The target is a DNA primase, or one domain of it. Its binding site is a stretch of beta strands and adjoining loops, where aromatic side chains lie among small polar ones.

Target sequence: MSYPNHKNRKYKFRLNKDLLPRVPEYLSEHGFEHDRSKTWSMILCPFHDDTNPSLSINLNIGCFNCFACGTKGGDLIAFHMKFKKISFIDACKDLGAWEECK

Starting binder, a helical miniprotein of 67 residues: QSPDQQLFNIFNTVMRILRKLGSAKLAREFARRESARLKQNGADKQEVEIFLEFFLKGIDVYVKAHQ

The binder meets the site with helices 1 and 3. All structures and binding changes described here are computed predictions, not experimental observations.

What does Met15→Thr, in helix 1, do to the starting design? Predicted binding is essentially unchanged. Both side chains rest against the target's Asn65 and Phe67, and threonine adds a hydrogen bond to Asn65. Elsewhere, binder Arg19 gains a hydrogen bond while helix 3 loses some packing, so the effects may cancel. Met15 stays.

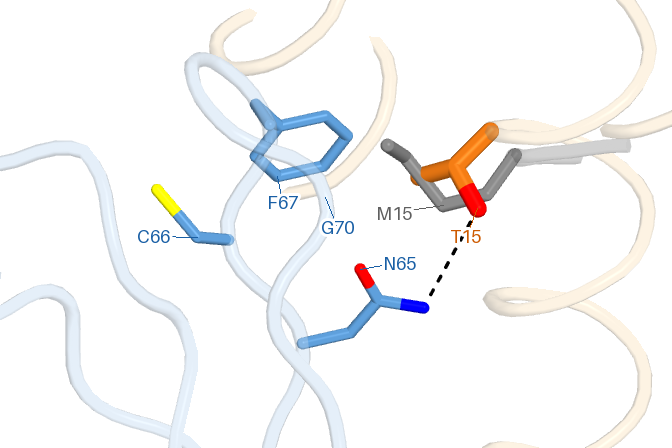
Met15→Thr, with the old side chain in gray, the new one in orange, and target Asn65, Cys66, Phe67 and Gly70 in blue. Each close-up shows one of several predicted models, with close polar atoms joined by dashes; the text counts only contacts that most of the models share.

How does Asp4→Gln, early in helix 1, compare? It ranks worse and is dropped. Aspartate hydrogen-bonds to the target's Asn58 and Asn60. A longer, uncharged side chain may suit that pair less well, but the variant cannot be placed reliably on the target, so its contacts are unknown.

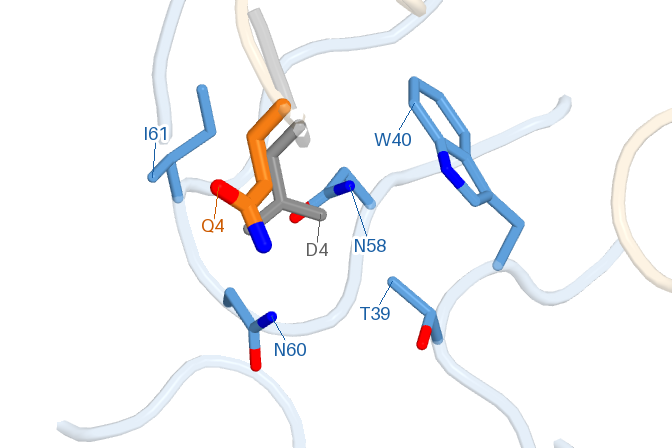
Asp4→Gln beside target Asn58, Asn60 and Ile61.

What follows from Arg19→Lys in helix 1? The change is predicted to be neutral and is not kept. Arginine donates a hydrogen bond to the backbone of target Cys69, whereas lysine only grazes target Gly70. That bond appears to contribute little.

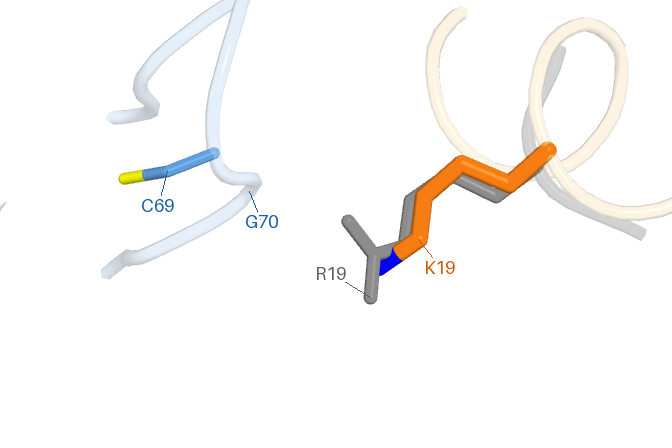
Arg19→Lys near target Cys69 and Gly70.

What happens when Phe55→Asp and Tyr62→Ile are combined in helix 3? The variant underperforms the start in silico and is set aside. Tyr62 originally lies against target Phe67, which Phe55 also touches lightly. Removing both rings and adding a charge may leave that nonpolar side chain poorly covered, but the new binding arrangement is uncertain, and this pair alone cannot show which change is responsible.

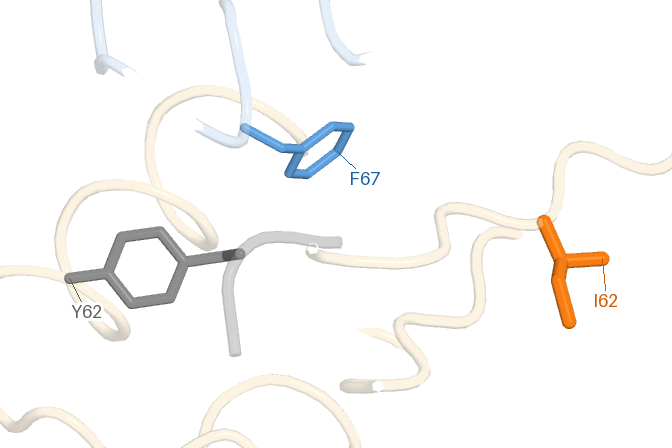
Tyr62→Ile beside target Phe67, with the variant laid onto the earlier design's pose.

How do Ser23→Asp, in a loop, and Glu47→Asp, in helix 3, fare together? The variant ranks about level with the start, which remains the best design so far. Neither position holds a lasting contact with the target before or after, and some lost packing at binder Val61 and Ala65 carries no evident cost.

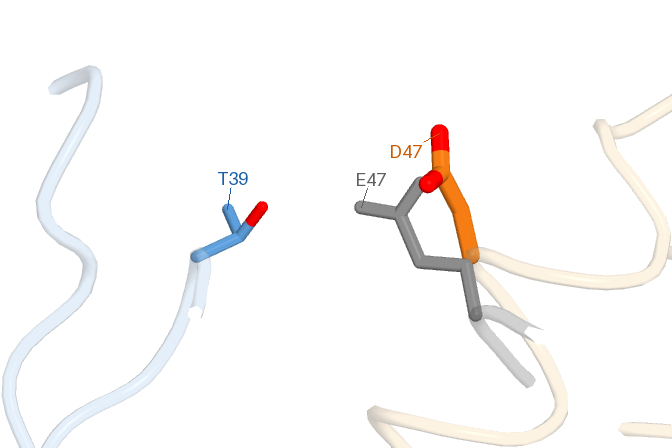
Glu47→Asp, shown with target Thr39.

What if Arg19→Lys comes with Ile50→Val in helix 3? Predicted binding is again about the same, and neither change is kept. Lysine once more trades the bond to target Cys69 for a faint touch on Gly70, while neither side chain at binder position 50 engages the target consistently. Binder Phe8 loses contact with target Trp40 without an apparent penalty.

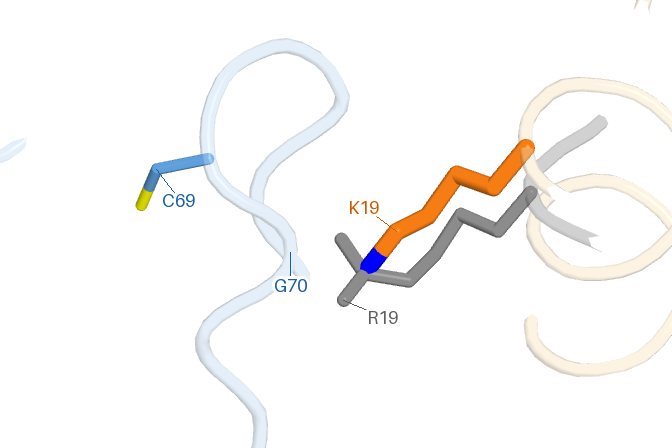
Arg19→Lys in the paired variant, with target Cys69 and Gly70.

What does Phe55→Asp do by itself? It is predicted to be deleterious, so Phe55 stays. This change could therefore account for the earlier result with Tyr62→Ile. Phenylalanine only brushes target Phe67, and the aspartate variant gives no dependable structure of the complex. A charge may be unwelcome beside that ring, or it may disturb the binder's own packing.

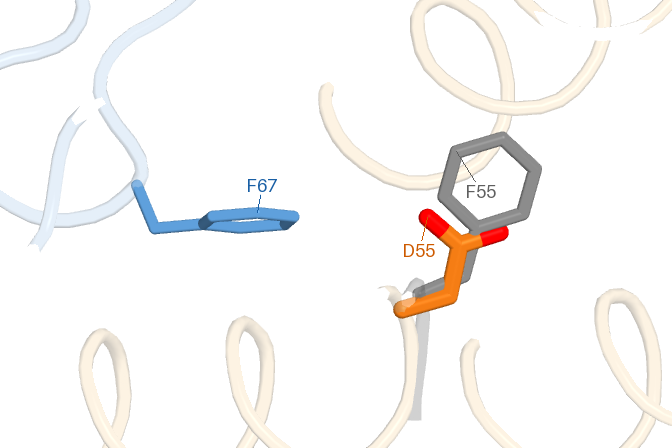
Phe55→Asp next to target Phe67.

Where does Phe11→Ile, in helix 1, rank? It ranks far better than the start and becomes the best design so far. Phenylalanine lies against target Trp40, Ser56, Asn65 and Phe67, and isoleucine keeps all of these except Ser56. Since no contact is added, the likely explanation is fit: a smaller, branched hydrophobic side chain may settle between the two target rings with less crowding.

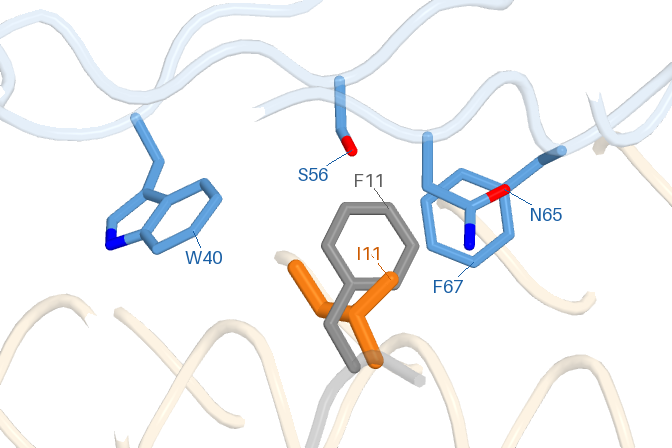
Phe11→Ile among target Trp40, Ser56, Asn65 and Phe67.

With Ile11 in place, what is the effect of Leu7→Gln, one helical turn earlier? Predicted binding is improved, and the change is carried forward. Leucine simply rests on target Trp40, while glutamine keeps that packing and also hydrogen-bonds to it. The added polar contact plausibly explains the gain, though binder Phe55 also settles more fully against target Phe67.

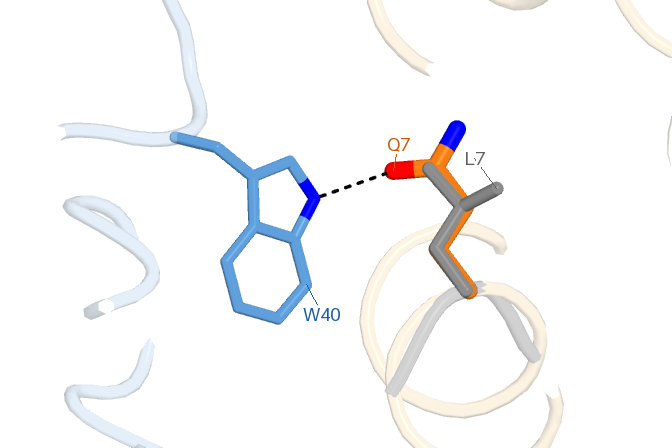
Leu7→Gln beside target Trp40.

How does this design respond to Glu53→Trp in helix 3? The variant ranks worse, and Glu53 is retained. Neither glutamate nor tryptophan makes a persistent contact with the target, so the interface contacts do not explain the result.

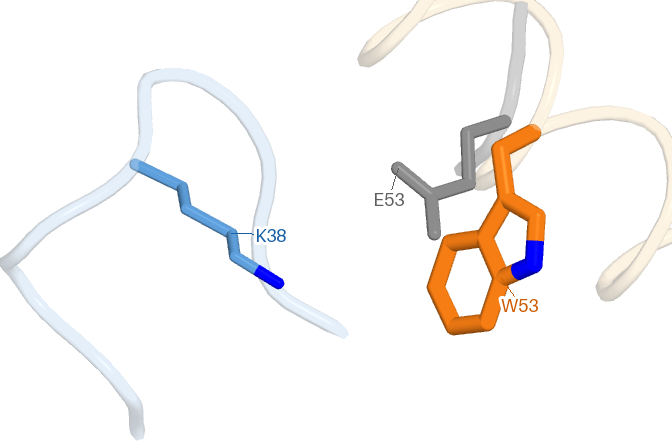
Glu53→Trp, shown with target Lys38.

What comes of Asp4→Glu, which keeps the charge and adds one carbon? Predicted binding is greatly reduced, and the change is rejected. Glutamate still lies against target Asn58, Asn60 and Ile61, but of aspartate's two hydrogen bonds it keeps only the one to Asn60. The extra length probably puts the carboxylate out of position to bridge both asparagines.

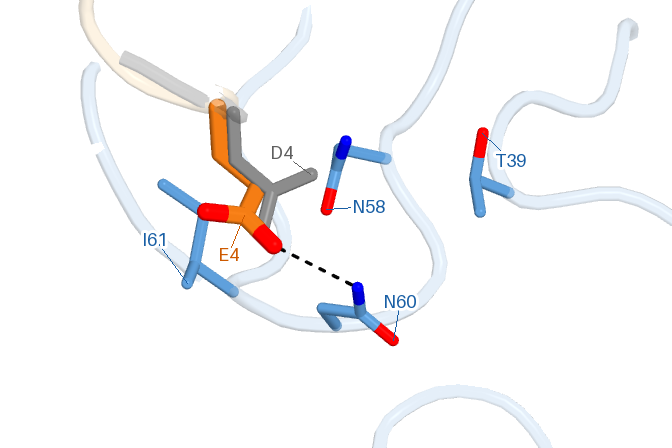
Asp4→Glu with target Thr39, Asn58, Asn60 and Ile61.

And Asp4→Asn, which keeps the length and removes the charge? It underperforms the best design so far in silico, though less severely than glutamate, and Asp4 stays. Asparagine preserves the packing and the hydrogen bonds to target Asn58 and Asn60. The difference may lie in the quality of those bonds, since a charged carboxylate generally accepts them more strongly than a neutral amide.

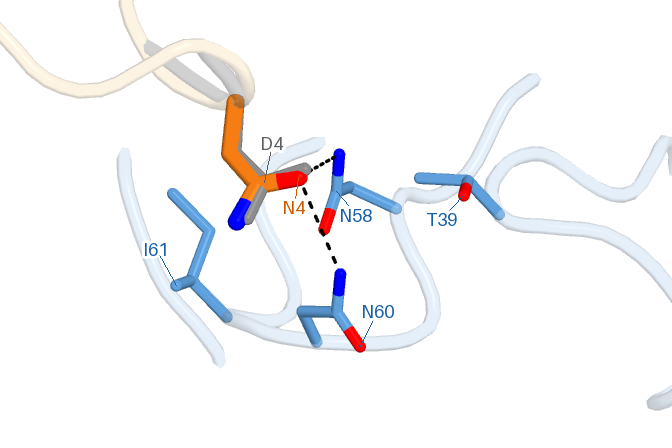
Asp4→Asn facing target Asn58, Asn60 and Ile61.

What results from Phe8→Ile in helix 1 together with Phe51→Trp in helix 3? The pair ranks far worse and is discarded. Phe8 spreads across target Trp40, Cys63, Phe64, Gly73 and Gly74, whereas isoleucine reaches only the first two. Trp51 does not maintain Phe51's contact with target Trp40, and binder Asp4 loses its bond to target Asn58 and its packing against both asparagines. A flat ring seems well suited to the glycine patch, but the loss cannot be assigned to either change alone.

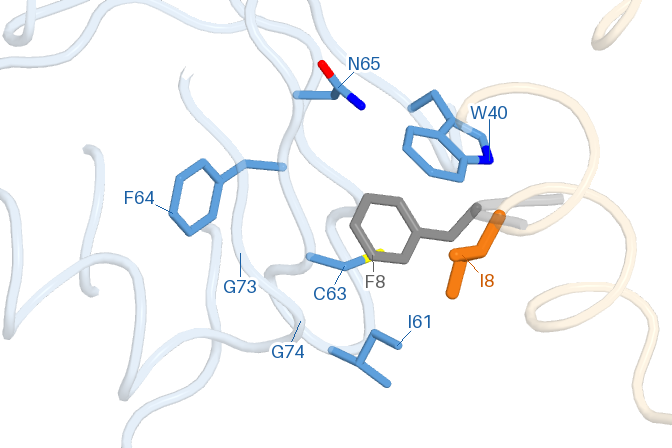
Phe8→Ile among target Trp40, Cys63, Phe64, Gly73 and Gly74.

How does Asp4→Thr fare? It is predicted to be strongly deleterious and is not adopted. Threonine touches only target Ile61, giving up both hydrogen bonds and all packing with Asn58 and Asn60. Its short, branched side chain apparently cannot reach the pair.

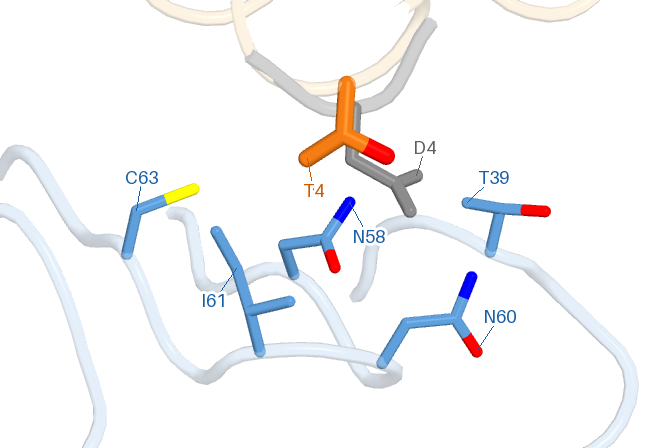
Asp4→Thr near target Asn58, Asn60, Ile61 and Cys63.

What does Gly58→Phe do in helix 3? Predicted binding is sharply reduced, so glycine remains. Glycine makes only glancing contact with target Met42 and Phe67. The new ring presses against both, and binder Arg19 gains a hydrogen bond to the Phe67 backbone. However, binder Ile11, Val61 and Ala65 lose their respective contacts with target Asn65, Ser54 and Ala68, suggesting that the added bulk props the two surfaces apart.

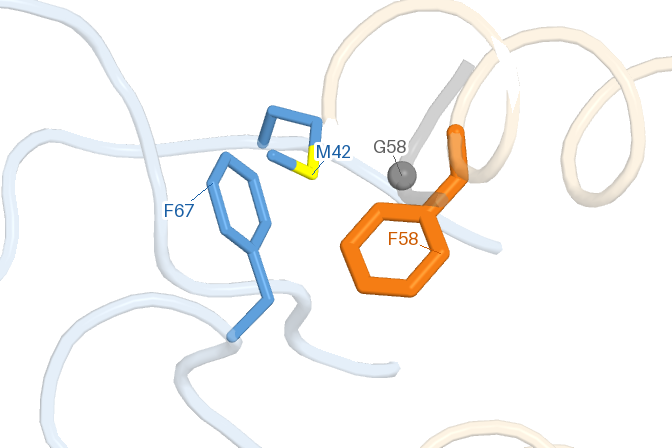
Gly58→Phe with target Met42 and Phe67.

How do Ile50→Asp and Phe55→Val, both in helix 3, perform together? The variant outperforms the best design so far in silico, and both changes are kept. In that design Ile50 rests against target Lys38, and aspartate preserves the contact while offering an opposite charge. Valine touches target Phe67 more lightly than phenylalanine does but, unlike the aspartate tried there, remains nonpolar. Charge pairing is a plausible source of the gain, although neither change is tested alone.

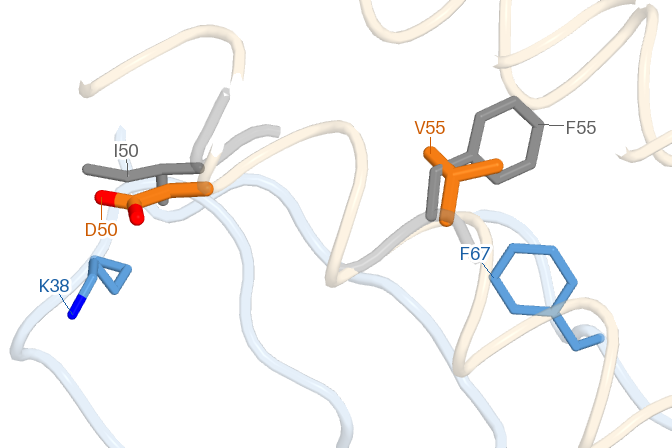
Ile50→Asp and Phe55→Val with target Lys38 and Phe67.

The best design overall combines Leu7→Gln, Phe11→Ile, Ile50→Asp and Phe55→Val. It ranks far better than the start, and its interface is predicted with confidence.

Final sequence: QSPDQQQFNIINTVMRILRKLGSAKLAREFARRESARLKQNGADKQEVEDFLEFVLKGIDVYVKAHQ

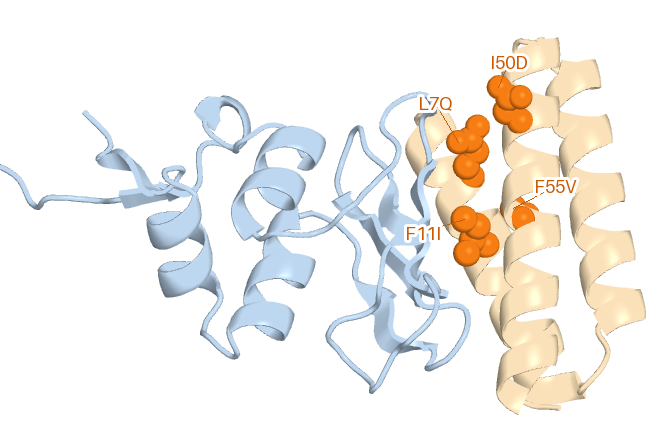
The whole final complex, with the target in pale blue, the binder in pale orange, and side chains that differ from the start as orange spheres.

The predictions favor a binder that fits closely around the target's Trp40 and Phe67 and makes well-placed hydrogen bonds nearby. On helix 1, that means aspartate at position 4 to bridge target Asn58 and Asn60, glutamine at 7 to bond with Trp40, and a compact hydrophobic isoleucine at 11. Binder Phe8 covers the patch around target Gly73 and Gly74, and binder Asn12 bonds to target Asn65, though neither contribution is isolated. Binder positions 15 and 19 tolerate the changes tried.

On helix 3, the favored design keeps Phe51 and Phe54 against target Trp40, Val61 and Tyr62 against target Phe67, and Ala65 and His66 against target Ala68. It also pairs aspartate at 50, beside target Lys38, with a nonpolar valine at 55. The predictions disfavor altering the length or charge of Asp4, making Phe8→Ile and Phe51→Trp together, and placing tryptophan at 53, aspartate at 55 or a bulky ring at 58.